# Tuning a nanobody against a bacterial aldehyde-activating protein

The target, a bacterial aldehyde-activating protein (possibly a single domain): MTKAYSGSCHCGSVRFKAEVDLAQGTSRCNCSICTKSRFWKAVIASDAFTLTAGEDQIGQYRFGSETIIHCFCTRCGVKPFGRVEMGEHGSFVAINVACLDQLSPEDFSALPIAYENGREDDWDNAPIPTAYL

The starting nanobody: QVQLAESGGGLVQPGGSLRLSCSASGGSKSRKAMGWYRQAPGKQRELVASILLFAGGITNYADSVKGRFTISRDNVEKRVYLEMNNLKPEDTAVYYCNAGDRGVYYWGQGTQVTVSS

Predicted complex (target, then binder):
Amino acid sequence: MTKAYSGSCHCGSVRFKAEVDLAQGTSRCNCSICTKSRFWKAVIASDAFTLTAGEDQIGQYRFGSETIIHCFCTRCGVKPFGRVEMGEHGSFVAINVACLDQLSPEDFSALPIAYENGREDDWDNAPIPTAYL
Amino acid sequence: QVQLAESGGGLVQPGGSLRLSCSASGGSKSRKAMGWYRQAPGKQRELVASILLFAGGITNYADSVKGRFTISRDNVEKRVYLEMNNLKPEDTAVYYCNAGDRGVYYWGQGTQVTVSS
């Protein structure tokens, strides 16, 4: 069931709202940027995402194909979201699930997590191993 | 070298249903999204539906098909489906499967869907 969530970086400068059904799935990817940033994400349509504070406090990082623009708080360093451009297939936002403000530790622990093999650009098969993700 | 093959097109009466299938072969690399486009005679090719192959399979639909069409995938068989219900004469078109990533796209040869009495 889609619900409205508030989310923020650690210092509170960057804040957003997102409409997402977390039971539909979250993911962790073994690609280098997601591994280094520990990015636990849920992807939503761009129109389901609203940045509510801190636009001037957002740094952007792009590399490779630039499919994802990684957006981090310039004050505290936390990455609350990334923007995903898939051309004719649409525009999306990858939300950092750990940045959602309404979840208890029990809520976080119950979320389904899919593991993705972005390191090999293989979106058909889960990677092995996954315990470090 | 992703190769795409469509099937499931045909002739159907208004209000009928069809299920299109698109199979992918030749590798999984650079295939982050798949979708369906359609082109009627004398019209521009338009997006019908898309599905991202990562992050839970989020979908996107053209307004004209919302509530009537459903895109889905089968990772085991590497297929994407378009369930088309309550078909209307204006849905008549050649339907193309598309796969790719930002800036690199692959197209199938198309399958004809005709909705008429």

The site includes a hydrophobic patch around target V43, M86 and F92, the neighbouring E88 and H89, and an acidic loop running from D121 to D124 that contains W123. Initially, the nanobody's CDR1 faces the acidic loop, CDR2 covers the patch, and CDR3 and framework residues help surround H89. Numbering is sequential along each chain, rather than following an antibody scheme.

All structures here are computed, so read every effect on binding as a prediction rather than a measurement. Each variant is built on and compared with the reference, meaning the best design so far.

## 1. S28E, K29S and D101V

This variant ranks worse than the starting design. In CDR1, position 28 loses its hydrogen bond to target D122, although S29 now rests against D122 and forms a backbone hydrogen bond with W123. In CDR3, valine cannot keep D101's hydrogen bond to target T67. Adding a negative charge and removing a positive one beside an acidic loop may be costly, but the three effects cannot be separated.

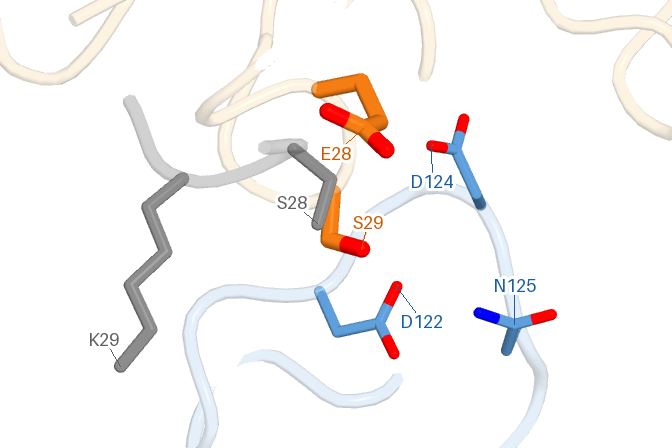
K29S and S28E near target D122, D124 and N125, with old side chains gray, new ones orange and target residues blue. Only one of the repeated predictions is pictured each time, with dashes for its possible hydrogen bonds; the text goes by what most predictions agree on, which may be fewer bonds.

## 2. S30R

Predicted binding is improved, and this becomes the reference. Both serine and arginine at this CDR1 position hydrogen-bond to target D121 through the backbone, and several hydrogen bonds from CDR3 actually disappear. The direct contacts therefore don't explain the gain. My inference is that a positive charge suits the acidic surroundings.

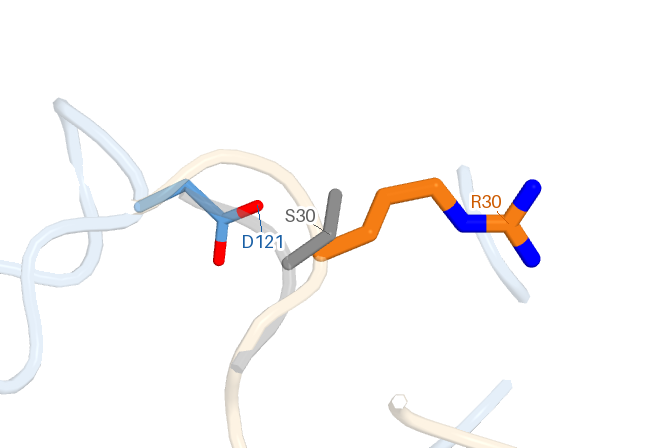
S30R beside target D121.

## 3. D101V

On its own, this change ranks worse. In the reference, the binder's D101 only grazes target E85, M86 and H89, and valine finds no lasting contact. CDR1 also shifts, losing hydrogen bonds to target D121, so the cost may be indirect.

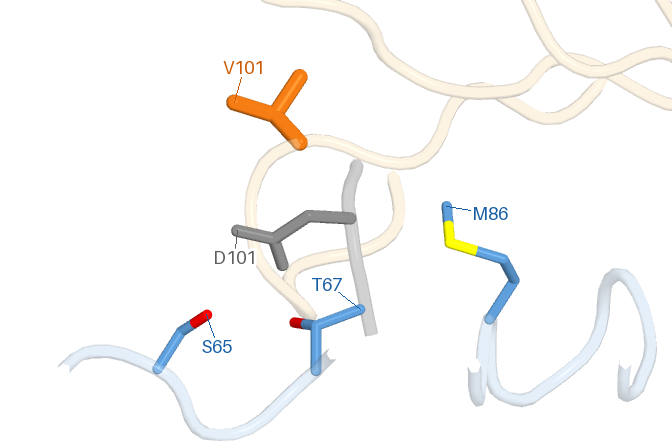
D101V with target S65, T67 and M86.

## 4. I58A

Shortening this CDR2 side chain reduces predicted binding. Alanine still meets target V43 and F92, as isoleucine does, and the binder's N60 moves against F92. Hydrogen bonds to target D121 and W123 are lost elsewhere. Less hydrophobic burial could contribute, though the local contacts alone don't show why it loses.

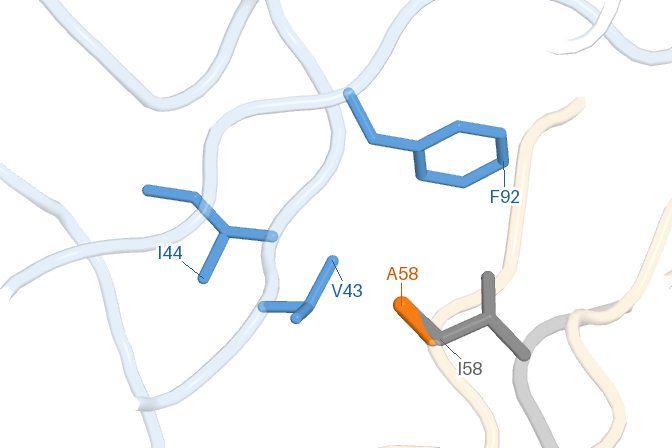
I58A with target V43, I44 and F92.

## 5. G100L

The result is a large predicted loss. Glycine in CDR3 lightly brushes target M86, and leucine manages only glancing contact with M86 and H89. Meanwhile, the binder's R31 loses its salt bridge to target D124. In this setting, the added bulk seems to disturb the pose without finding a snug fit.

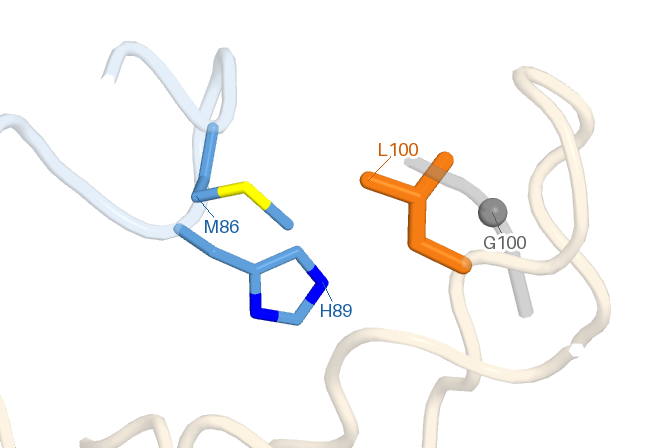
G100L near target M86 and H89.

## 6. R31I

This variant is predicted to bind much worse. Arginine in CDR1 forms a salt bridge with target D124, whereas isoleucine has no charge to offer and hardly reaches W123. Nearby hydrogen bonds to D121 and W123 go too, suggesting that the charge pair helps hold CDR1 in place.

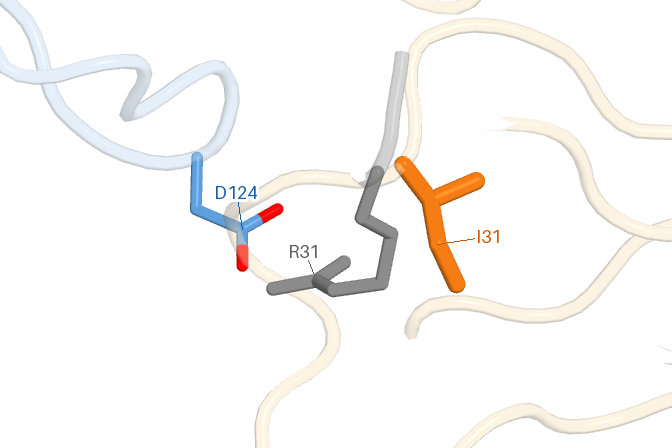
R31I beside target D124.

## 7. K29S

Predicted binding is essentially unchanged, and the reference keeps K29. Lysine and serine both make only marginal contact with target D121. Evidently, not every positive charge near the acidic loop contributes.

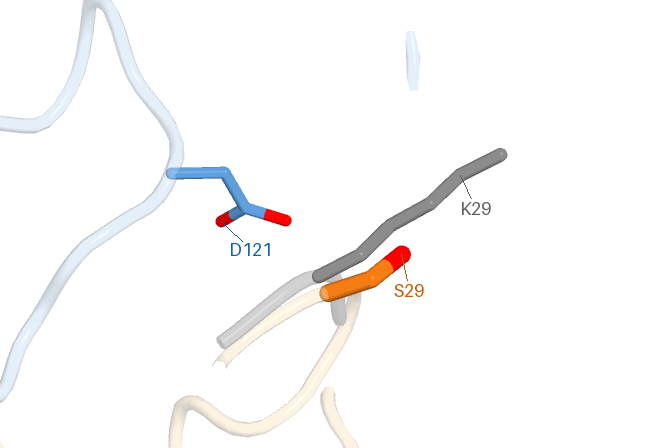
K29S near target D121.

## 8. R30L

Leucine here ranks far worse. The backbone hydrogen bond from binder position 30 to target D121 disappears, leaving only a faint contact. Serine and arginine both support that bond, so a nonpolar side chain probably sits poorly among these carboxylates.

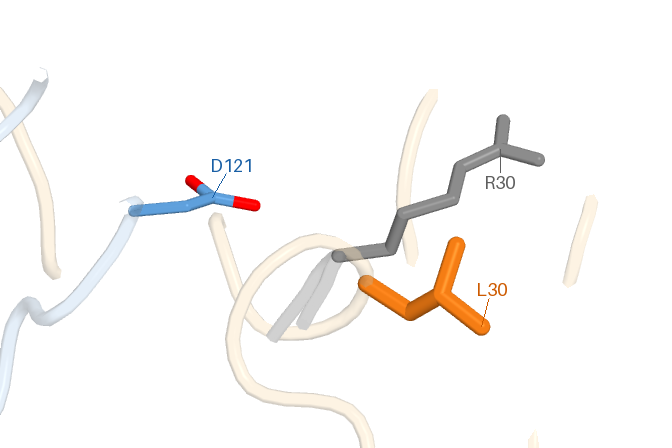
R30L beside target D121.

## 9. A55G

This CDR2 change gives a predicted gain and becomes the reference, alongside R30. Glycine gives up alanine's contact with target V43 but retains the backbone hydrogen bond to E116. The binder's I58 now also reaches target A45, while Y37 loses its hydrogen bond to E88. Extra backbone freedom may let CDR2 settle more comfortably.

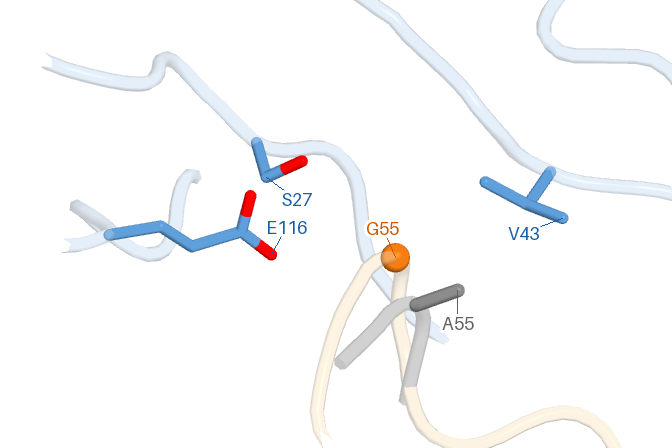
A55G with target S27, V43 and E116.

## 10. G55T, I58R and G100L

Together, these sharply reduce predicted binding. T55 keeps the bond to target E116 and adds contacts with K41 and V43, and L100 leans on target H89. R58 touches V43 and hydrogen-bonds to its backbone, but gives up isoleucine's contacts with I44, A45 and F92. A charge on this hydrophobic patch is a plausible problem, although G100L has also lost on its own.

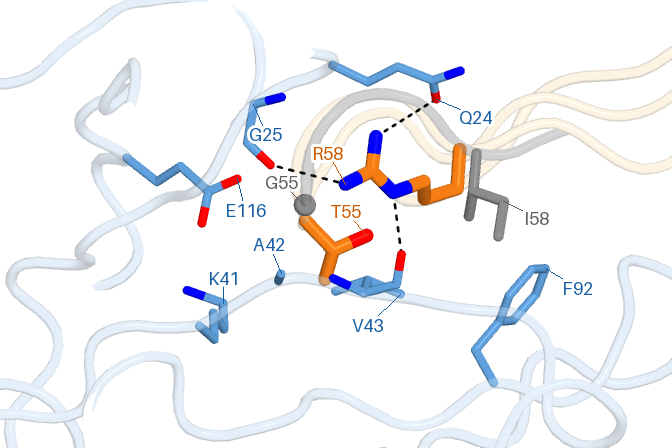
I58R and G55T with target Q24, G25, K41, A42, V43, F92 and E116.

## 11. L53S

The serine variant ranks worse. Neither side chain at this CDR2 position does more than skim target W123. However, the binder's R30 and R73 lose their hydrogen bonds to target D121 and W123, respectively. Leucine may support the shape of the binding loops more than it grips the target.

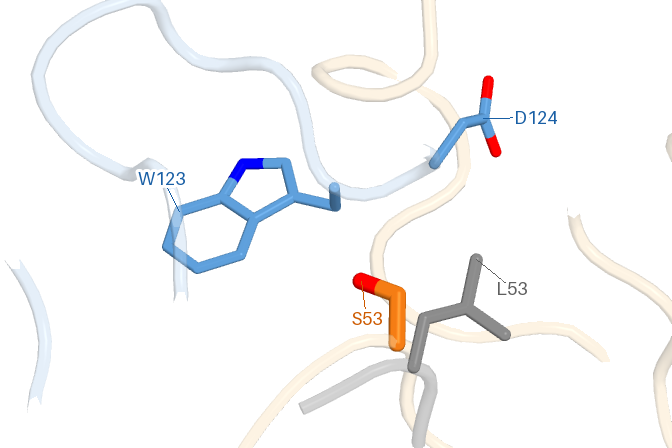
L53S near target W123 and D124.

## 12. K29S

With G55 now present, this change again leaves predicted binding about the same. Position 29 stays at the fringe of target D121. The binder's Y37 regains its hydrogen bond to target E88 with no clear benefit, and K29 stays.

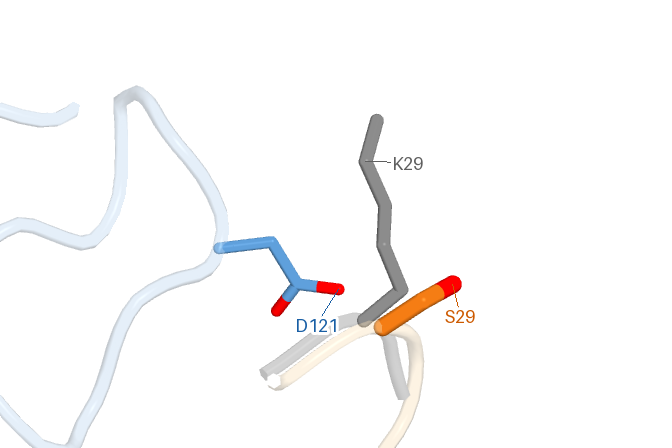
K29S beside target D121.

## 13. A33S, I58A and G100L

This combination is predicted to bind far better, and all three changes enter the reference. In CDR1, S33 preserves alanine's contact with target H89 and adds a hydrogen bond to it. A58 keeps V43 and F92 but releases I44 and A45, while L100 now nestles against M86. The binder's K29 also settles along target D122 to D124.

I58A and G100L each lose as single changes on an earlier reference, so context matters. Perhaps the smaller residue at 58 and the new hydrogen bond permit a pose that accommodates leucine. A33S is never tested alone, however, and cannot be given the credit.

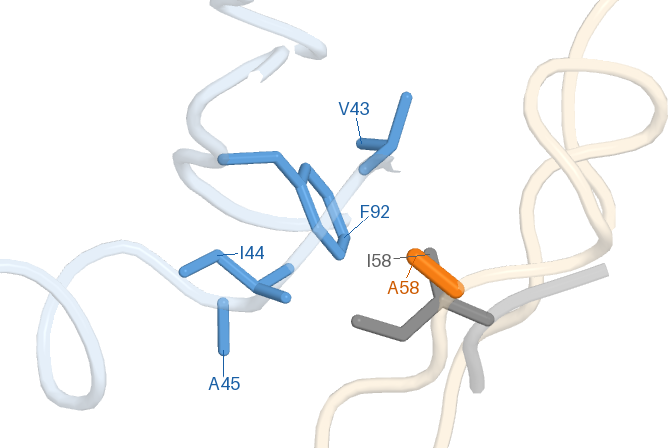
I58A with target V43, I44, A45 and F92.

## 14. F54K, G55E and L100V

A large predicted loss follows. K54 still contacts target W123, but without phenylalanine's aromatic ring. E55 gains a salt bridge to target K41 and a contact with V43, yet puts its negative charge close to E116, whose bond to the binder backbone persists. The shorter V100 loses target M86 and scarcely meets H89. Any of these changes could be responsible.

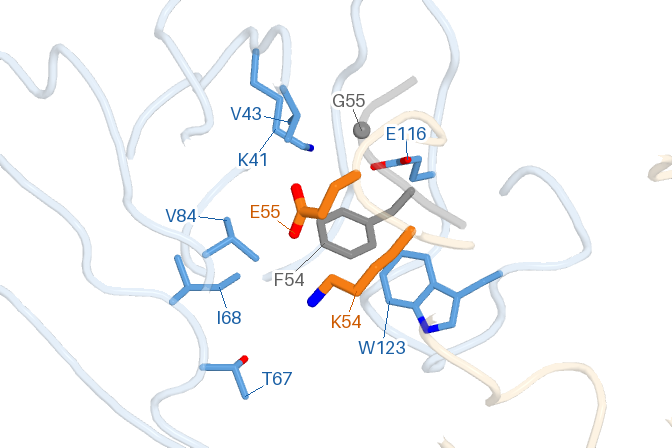
G55E and F54K with target K41, V43, T67, I68, V84, E116 and W123.

## 15. L53Y, L100I and Y105N

Predicted binding is reduced. Y53, like leucine, stays peripheral to target W123, and I100 contacts H89 instead of M86. In CDR3, N105 loses both the tyrosine's packing against target E88 and its hydrogen bond to that residue's backbone. The binder's R31 and R73 also lose their salt bridges to D124. These losses fit the outcome, though no single change is isolated.

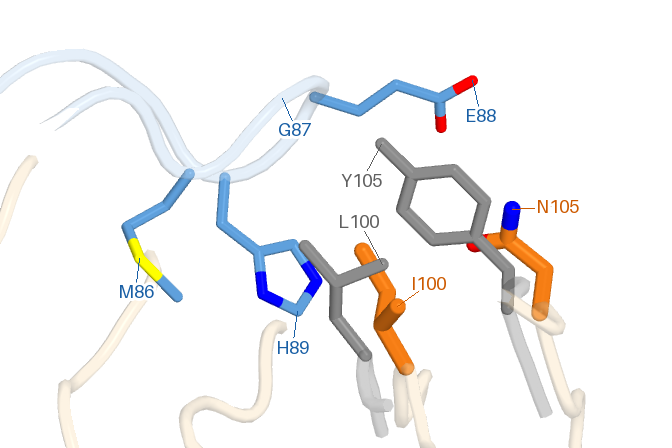
L100I and Y105N with target M86, G87, E88 and H89.

## What the predictions favor

The best design overall is variant 13, carrying S30R, A33S, A55G, I58A and G100L. It ranks far better than the start and has a confidently modelled interface.

Its sequence: QVQLAESGGGLVQPGGSLRLSCSASGGSKRRKSMGWYRQAPGKQRELVASILLFGGGATNYADSVKGRFTISRDNVEKRVYLEMNNLKPEDTAVYYCNALDRGVYYWGQGTQVTVSS

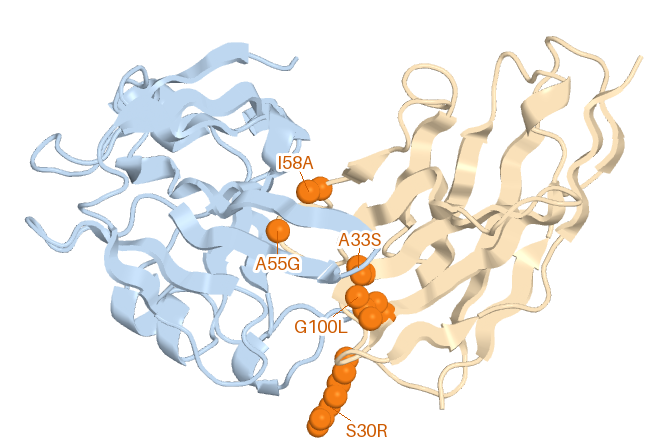
The final complex, with the target pale blue, the binder pale orange and side chains that differ from the start as orange spheres.

At the target's acidic loop, the predictions favor arginine at binder positions 30 and 31, which pair with D121 and D124 in the final model. Framework R73 and K78 also meet D124, and F54 lies against W123. Position 29 tolerated serine on the earlier references.

Around target H89 and E88, the favored design offers hydrogen-bonding side chains: S33, Y37, S50, N98 and Y105. The hydrophobic patch takes nonpolar ones, with L52 spanning V43, M86 and F92, A58 on V43 and F92, and L100 on M86. Keep S33, A58 and L100 as a set, since their advantage appears only together. Glycine is preferred at 55, where the backbone engages target E116.

The models argue against hydrophobic replacements at 30 and 31, serine at 53 and valine at 101. Charges at 54, 55 or 58 and the removal of Y105 also look risky, though that evidence comes only from combined changes.